# Fitting a minibinder to a bacterial S9 peptidase

An arginine projects from a helix just past a pair of tryptophans, offering a binder both a charged tip to pair with and a long stem to lean against. It marks a mixed polar and nonpolar site on our target, a bacterial peptidase S9 prolyl oligopeptidase catalytic domain-containing protein.

The target sequence: MPFVAKDRDGKTDIWGVVTRPHPFDPKMKYPVIENIYAGPHGSFAPRSFNWWHRNHRELSMLGFYVVQMDGRGTSNRGKEFHQVSWRNLKDGGFPDRIAWIKALAKFEPNMDISRVGIYGGSAGGQNTAHALLLHGEFYKAGAADCGCYDNRIDKLWWNEQWLGYPVGPWYDENSCARYAANLRGRLFLSVGEADTNVDVKCSYDFRDALLAAGKKDQFEFHVVPGANHGAGESNEMREKRARFFESALGKPLAL

The starting minibinder, 82 residues long: MTLEELKELIETEGEKFFDRFIKENNVKELDDSVRFLLSYRMFSKAIDLMEENPEAVKSEEDLLEAFSVMDKVLVRKVKERF

Folding the sequences together gives this model.
Amino acid sequence: MPFVAKDRDGKTDIWGVVTRPHPFDPKMKYPVIENIYAGPHGSFAPRSFNWWHRNHRELSMLGFYVVQMDGRGTSNRGKEFHQVSWRNLKDGGFPDRIAWIKALAKFEPNMDISRVGIYGGSAGGQNTAHALLLHGEFYKAGAADCGCYDNRIDKLWWNEQWLGYPVGPWYDENSCARYAANLRGRLFLSVGEADTNVDVKCSYDFRDALLAAGKKDQFEFHVVPGANHGAGESNEMREKRARFFESALGKPLAL
Amino acid sequence: MTLEELKELIETEGEKFFDRFIKENNVKELDDSVRFLLSYRMFSKAIDLMEENPEAVKSEEDLLEAFSVMDKVLVRKVKERF
């Protein structure tokens, strides 16, 4: 089901999709899960984008609303993020995402936005961590797969050449480890042992930062043996992630 | 395959999956952990069958009809067994 709402400024249309819980009981309130930047697999169901998204349907059948904003809505979104949000990657568009979910809740009275989770992989894994660390009043649980939690770790010299900005204070200011003490909710972290796309050190350093911040009871850490890119999207890991969300966000409640 | 043929397949495969799951895991009681795992895997099986038979599912209504078959199997088999 498509949905559109205005951005944080009330000007730009943000398009997205909503998957309702199934079976649906109009007497119940359901927690919400955001899929931030859909992983590279399963999102191209040949017939339809929004109702063939396997990850969304697997969660919706467990009593979750699942939402995804497709990032379309302004022709200069990438340029705006690159130019206006330069040195501030931790923004992640979360004011816009939060506004969009709140707008949707006005049309979906069975949504319980006091229980919102989020998941994503790679760049979406970093976004997921930022949501829990910087927007924990809204996002209560996050499942991050193989995130780029510290942009200083991988390909620093090459990134500077292509992106044109120095390694400096804002790399640290956008590092998830810097904000580990802010974790209020729960995190489910996964990484493939043999990941050749994102250095696994990103995940281990973030885990160590969470431990050093005293957060051992607020996160899970899963290393998938022999796995590469997308380890969190294996059958086993999707099941563990679903279990995590049920534990963290709870079951449907009477309206 | 037609939607009705897919629905029959989901029903048949769902009943077999339920019985195998109960037997292979020596399920004596349907506690919250077992209920979660059984539900998740049965619905995942339904999705597998739909992905294997894409011509049977042409709309969201078709998709929800097919899922409702697995939901009914789960409810019925739980009531019969427990």
């Amino acid at each position: 089901m498509p949905f559109v709402a205005k951005d944080r400024d009330g000007k730009t249309d943000i398009w997205g999709v909503v998957t309702r819980p199934h079976p649906f009981d109009p007497k119940m309130k359901y927690p919400v899960i955001e899929n931030i930047y859909a992983g590279p697999h399963g999102s191209f169901a040949p017939r339809s984008f929004n109702w063939w998204h396997r990850n969304h349907r697997e969660l919706s059948m467990l009593g979750f609303y699942v939402v995804q904003m497709d990032g379309r809505g302004t022709s200069n979104r990438g340029k705006e993020f690159h130019q206006v949000s330069w040195r501030n990657l931790k923004d992640g568009g979360f004011p816009d995402r939060i506004a969009w979910i709140k707008a949707l809740a006005k049309f979906e009275p069975n949504m319980d936005i006091s229980r919102v989770g989020i998941y994503g992989g790679s760049a979406g894994g970093q976004n997921t961590a930022h949501a829990l660390l910087l927007h924990g009043e809204f996002y209560k649980a996050g499942a991050a797969d193989c995130g780029c939690y510290d942009n200083r770790i991988d390909k620093l010299w090459w990134n500077e050449q292509w992106l044109g900005y120095p390694v400096g204070p804002w790399y640290d200011e956008n590092s998830c480890a810097r904000y580990a003490a802010n974790l209020r909710g729960r995190l489910f972290l996964s990484v493939g042992e043999a990941d050749t796309n994102v250095d696994v050190k990103c995940s281990y350093d973030f885990r160590d930062a969470l431990l050093a911040a005293g957060k051992k009871d607020q996160f899970e850490f899963h290393v998938v043996p022999g796995a590469n890119h997308g380890a969190g999207e294996s059958n086993e890991m999707r099941e563990k992630r679903a279990r995590f969300f049920e534990s963290a966000l709870g079951k449907p409640l009477a309206l | 395959m037609t939607l009705e043929e897919l629905k029959e397949l989901i029903e048949t495969e769902g009943e077999k999956f339920f019985d195998r799951f109960i037997k292979e895991n020596n399920v004596k009681e349907l506690d919250d952990s077992v209920r979660f795992l059984l539900s998740y895997r049965m619905f995942s099986k339904a999705i597998d069958l739909m992905e294997e038979n894409p011509e049977a599912v042409k709309s969201e209504e078709d998709l929800l009809e097919a899922f409702s078959v697995m939901d009914k199997v789960l409810v019925r088999k739980v009531k019969e067994r427990f």

Nothing here has been tested at the bench, and all structures and effects on binding are computed.

That arginine is the target's R54. The binder's second helix lies across it and its neighbours E58, M61 and L62, and extends to another helical stretch around E239. The binder's third helix meets the target's R57 and the loops carrying H22, P23, W51 and W52. Mutations are always in the binder, and each variant is compared with the template, meaning the best design so far.

## 1. What does D71Y do on the third helix?

D71Y comes out ahead in the prediction and becomes the template. Both the old aspartate and the new tyrosine rest against the target's P23. Aromatic rings often stack well on proline, so tyrosine is plausibly a better partner than a small charged group. Elsewhere, the binder's R35 gains a salt bridge to the target's E246, although like charges also draw close in that area.

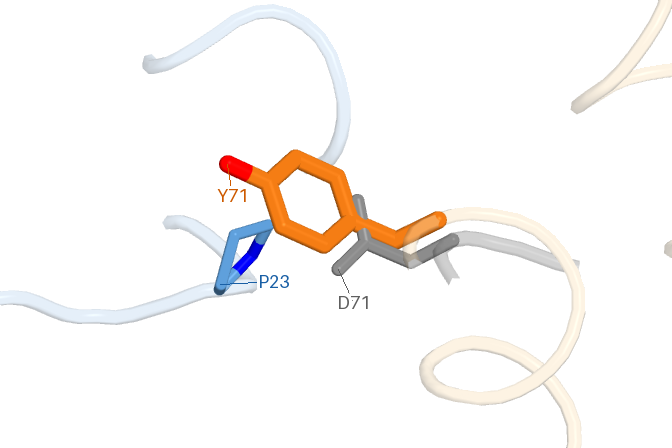
D71Y beside the target's P23, with the old side chain in gray, the new one in orange and the target in blue. In every panel, a dashed line is a polar contact in that particular model; some don't hold up in repeat predictions, and the text doesn't count them.

## 2. How does F67L fare, one turn away?

F67L is expected to help, and it is carried forward. The phenylalanine touches the target's R57 and M61, while the leucine touches only M61. Meanwhile, the binder's S44 gains hydrogen bonds with the target's R54 and E58. A smaller side chain may let the neighbouring helix settle more favorably, outweighing the lost contact.

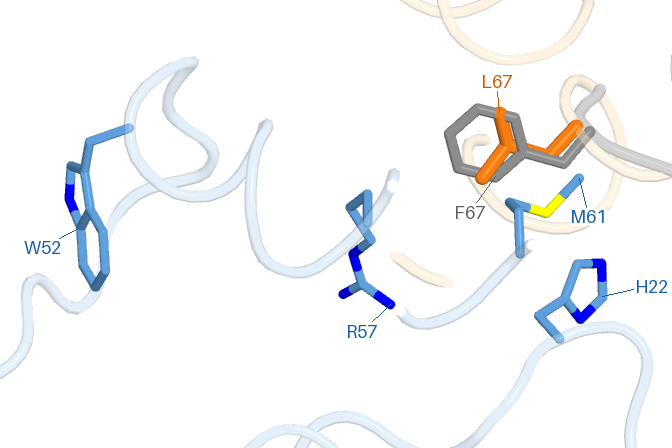
F67L among the target's H22, W52, R57 and M61.

## 3. What happens with L37S/Y40F on the second helix?

The pair comes out ahead in the prediction, and both mutations join the template. Where leucine leans on the target's E239, serine forms a hydrogen bond, a natural match for an acidic partner. Removing the hydroxyl at position 40 costs a hydrogen bond to the target's E58, but the ring stays against E58, E239 and A242 and now meets R238 too. The binder's S33 also gains a hydrogen bond to the target's R243. Since the mutations arrive together, neither can take the credit alone.

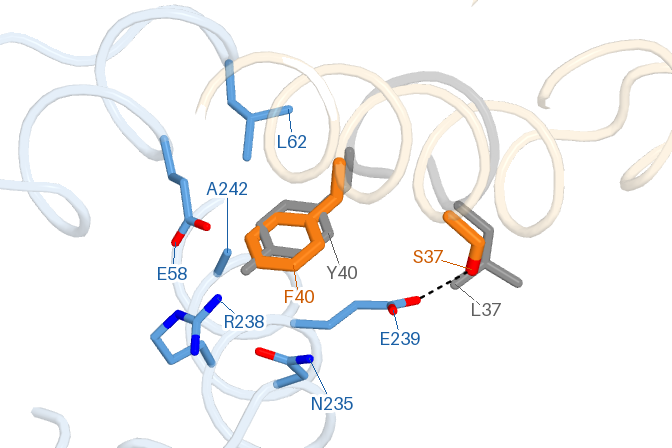
L37S/Y40F with the target's E58, L62, R238, E239 and A242.

## 4. How does E51D/L64F compare?

E51D/L64F is expected to hurt, so the template stands. On the second helix, E51 lies against the target's W52 and pairs with R54. The shorter aspartate gives up both and pairs with the target's R57, which loses its salt bridge to the binder's E60. On the third helix, F64 touches the target's T19 and H22, but the hydrogen bonds from binder positions 64 and 68 to H22 disappear. Either mutation, or both, could be responsible.

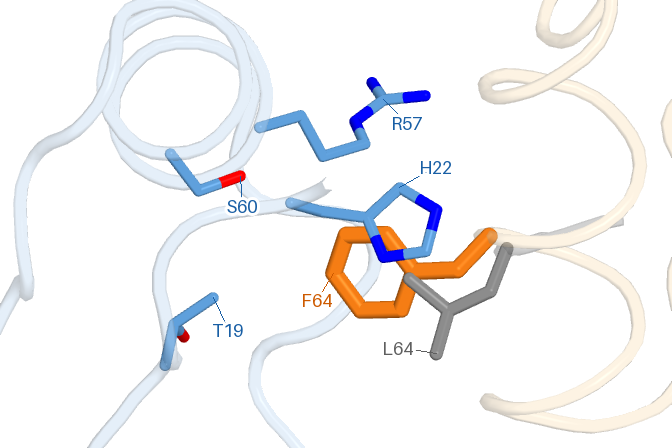
L64F with the target's T19, H22, R57 and S60.

## 5. What about P54F, in the loop between those helices?

P54F comes out about level in the prediction and is not kept. The binder's proline has no lasting contact with the target, whereas phenylalanine reaches the target's W51 and W52. At the far end of the interface, the binder's S33 lets go of the target's R243 and the binder's D32 pairs with it. Losing proline's rigidity may offset the new aromatic packing.

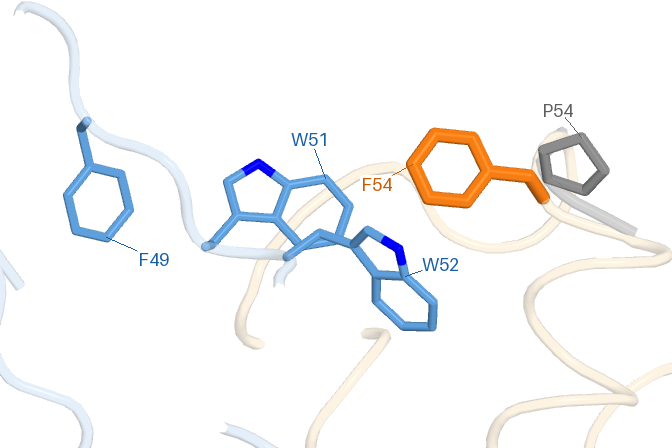
P54F near the target's F49, W51 and W52.

## 6. What follows from shortening an acid with E60D?

E60D is expected to make little difference, and the template keeps its glutamate. Either acid at this third-helix position forms a salt bridge with the target's R57, which suggests that the pairing tolerates a change in reach.

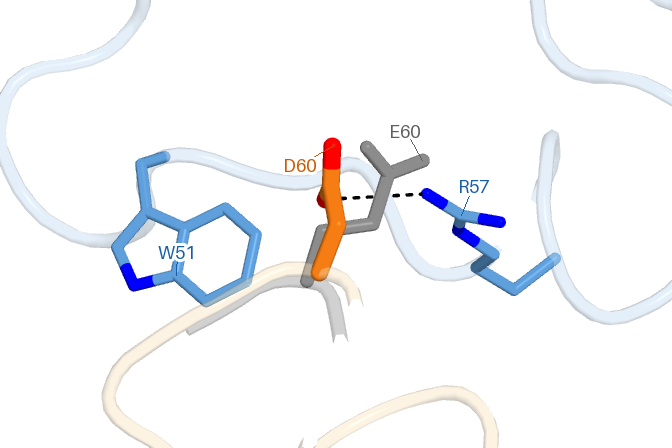
E60D beside the target's W51 and R57.

## 7. What does the charge reversal D48K do?

The prediction puts D48K roughly even with the template, which stays as it is. On the second helix, aspartate forms a salt bridge with the target's R54, while lysine only grazes it. The binder's E51 still pairs with that arginine, which may be why the loss costs so little.

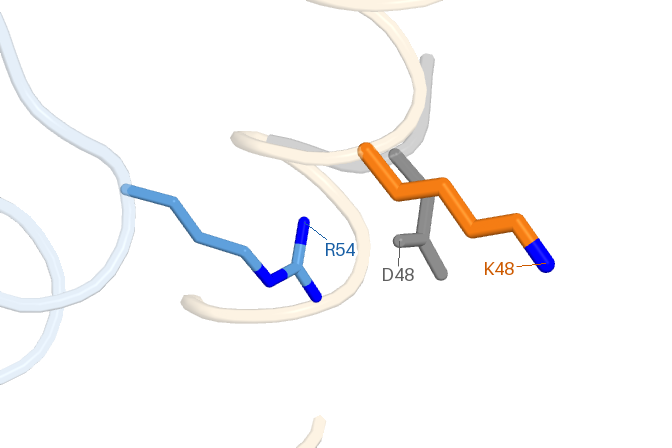
D48K next to the target's R54.

## 8. How does the third helix take S68D?

S68D is expected neither to help nor to hurt, and it is set aside. Aspartate preserves serine's hydrogen bond to the target's H22 and adds some packing against it. However, the backbone hydrogen bond between the binder's L64 and that histidine is lost, so the changes may cancel.

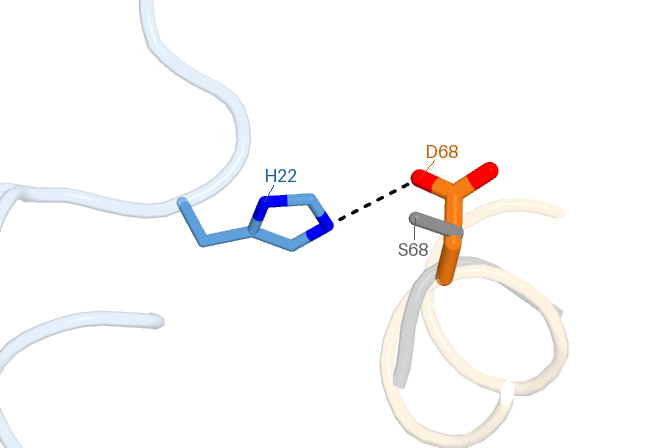
S68D alongside the target's H22.

## 9. What does S59Y change in the loop?

S59Y leaves predicted binding about where it was, so serine stays. Both side chains merely brush the target's W51. A larger ring apparently offers little if it is not placed where it can pack.

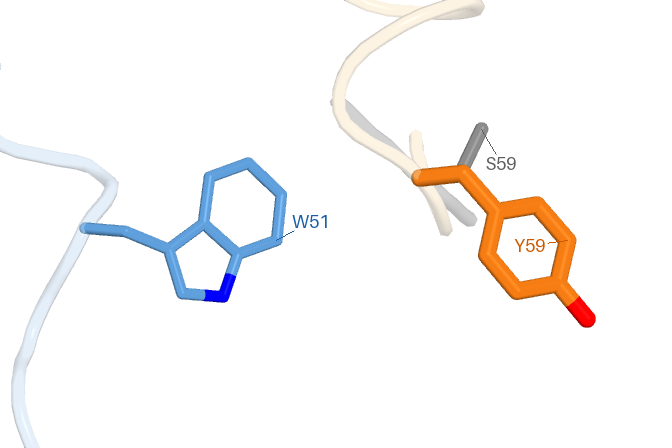
S59Y near the target's W51.

## 10. What comes of trimming a ring with F36V?

F36V comes out on a par with the template in the prediction and is not adopted. Valine retains this second-helix position's contacts with the target's A242, R243 and E246, but no longer reaches L62. The binder's F40 picks up that leucine, perhaps covering for the missing ring.

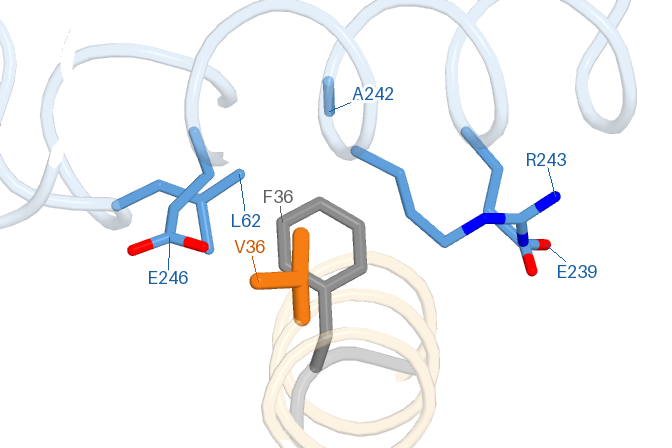
F36V among the target's L62, E239, A242, R243 and E246.

## 11. Where does M50V land?

No real change is expected from M50V, and methionine remains. Near the end of the second helix, methionine makes no consistent contact, while valine sits against the target's W52. A backbone hydrogen bond between the binder's S44 and the target's R54 drops out, possibly balancing the gain.

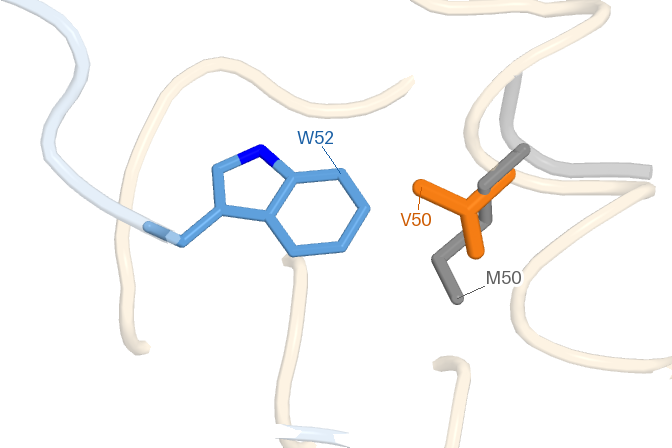
M50V beside the target's W52.

## 12. What is the effect of I47D on the second helix?

I47D comes out far behind in the prediction and is discarded. Isoleucine nestles among the target's W52, R54, R57 and E58. Aspartate keeps the packing with R54 alone and forms a salt bridge with R57, which no longer pairs with the binder's E60. The hydrogen bond from the binder's S44 to the target's E58 also goes.

Although the surrounding residues are mostly charged, their carbon stems and the tryptophan ring probably form a nonpolar pocket. Placing a carboxylate there would strip away its water, a price that a salt bridge may not repay.

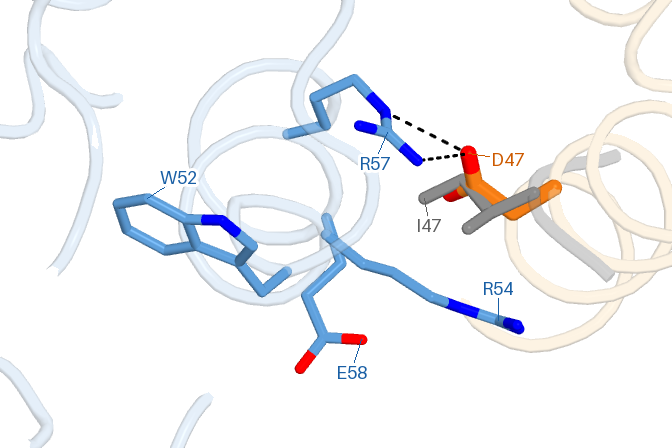
I47D among the target's W52, R54, R57 and E58.

## 13. How does the pair S37H/S39L perform?

S37H/S39L is expected to hurt, and neither second-helix mutation is kept. Histidine maintains the hydrogen bond to the target's E239 and also presses against it. Leucine turns serine's glancing contact with the target's L62 into packing on L62 and L255.

Elsewhere, the binder's S33 and S44 lose hydrogen bonds to the target's R243 and R54, respectively. The added bulk may shift the way the helix sits, though the variant cannot tell us which mutation is at fault.

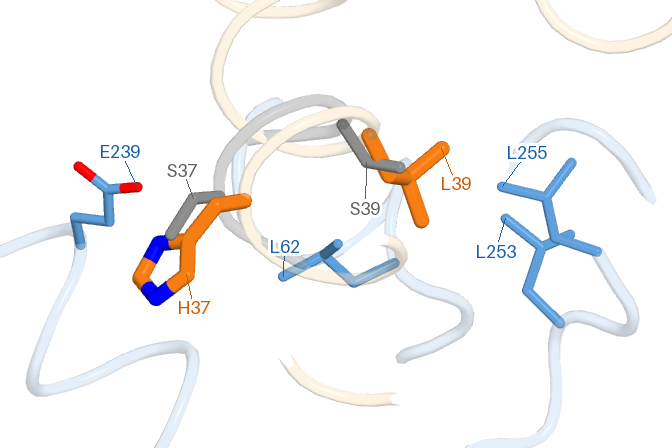
S37H/S39L with the target's L62, E239, L253 and L255.

## 14. What happens when K58M removes a loop charge?

K58M about ties with the template in the prediction, so lysine is retained. Methionine, like lysine, only skims the target's W51, and the other contacts are unchanged. This position seems to lie at the margin of the interface.

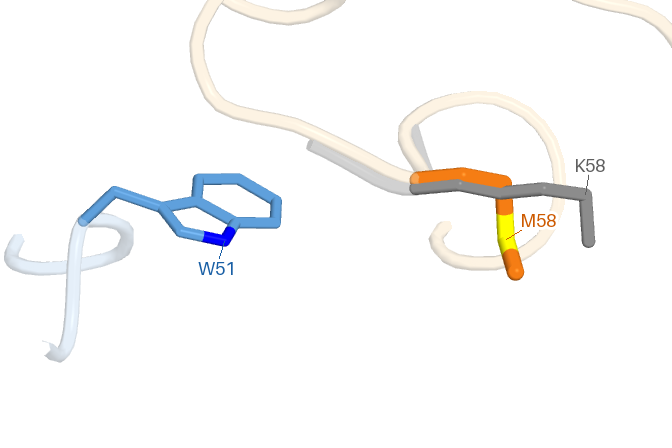
K58M near the target's W51.

## 15. What does L64F do on its own?

Alone, L64F comes out behind in the prediction, and the template keeps leucine. Both residues lie against the target's H22, but with phenylalanine the backbone hydrogen bond to it is lost, as in variant 4. The binder's S33 also loses its bond to the target's R243. The ring may be too bulky for a close fit to the histidine's loop. L64F could therefore account for the earlier pair's result, leaving the effect of E51D unresolved.

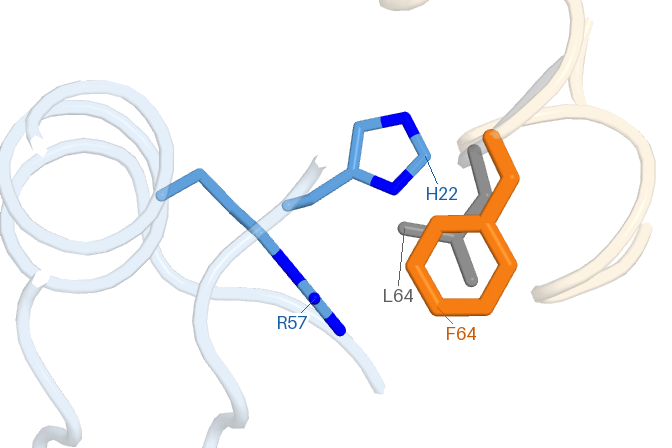
L64F beside the target's H22 and R57.

## What this target wants from a binder

The best design overall is variant 3, which carries L37S/Y40F/F67L/D71Y. It comes out far ahead of the start in the prediction, and its interface is modelled with confidence.

Its sequence: MTLEELKELIETEGEKFFDRFIKENNVKELDDSVRFSLSFRMFSKAIDLMEENPEAVKSEEDLLEALSVMYKVLVRKVKERF

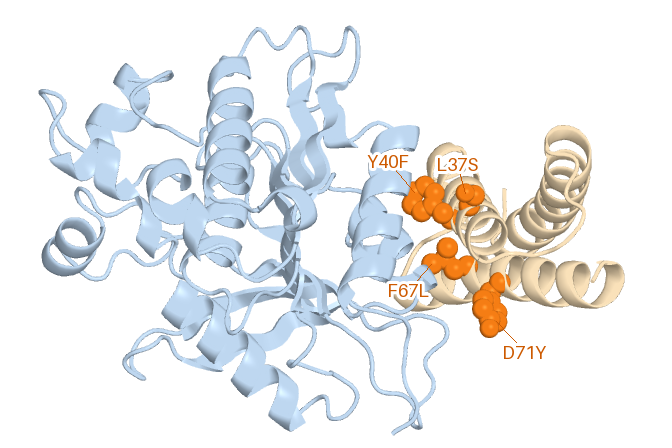
The whole final complex, with the target in pale blue, the binder in pale orange and the side chains of L37S/Y40F/F67L/D71Y as orange spheres.

On the binder's second helix, the predictions strongly favor nonpolar isoleucine over aspartate at position 47, amid the target's W52, R54, R57 and E58. They also favor serine at 37 together with phenylalanine at 40, which supply a hydrogen bond and a ring near the target's E239. On the third helix, they favor an aromatic tyrosine at 71 against the target's P23, and leucine over phenylalanine at both 64 and 67, facing the target's H22 and M61.

Salt bridges surround this packing: the binder's D48 and E51 pair with the target's R54, its E60 with the target's R57, and its R41 with the target's E239. Some are forgiving, since position 60 accepts either acid and position 48 even tolerates lysine. Position 36 can likewise shrink to valine with little predicted cost.

The predictions argue against an acid at 47, a phenylalanine at 64, and the bulkier combination S37H/S39L. They show no clear reward for more hydrophobic loop residues near the target's tryptophans. Overall, they favor side chains that fit their spot while preserving the nearby hydrogen bonds.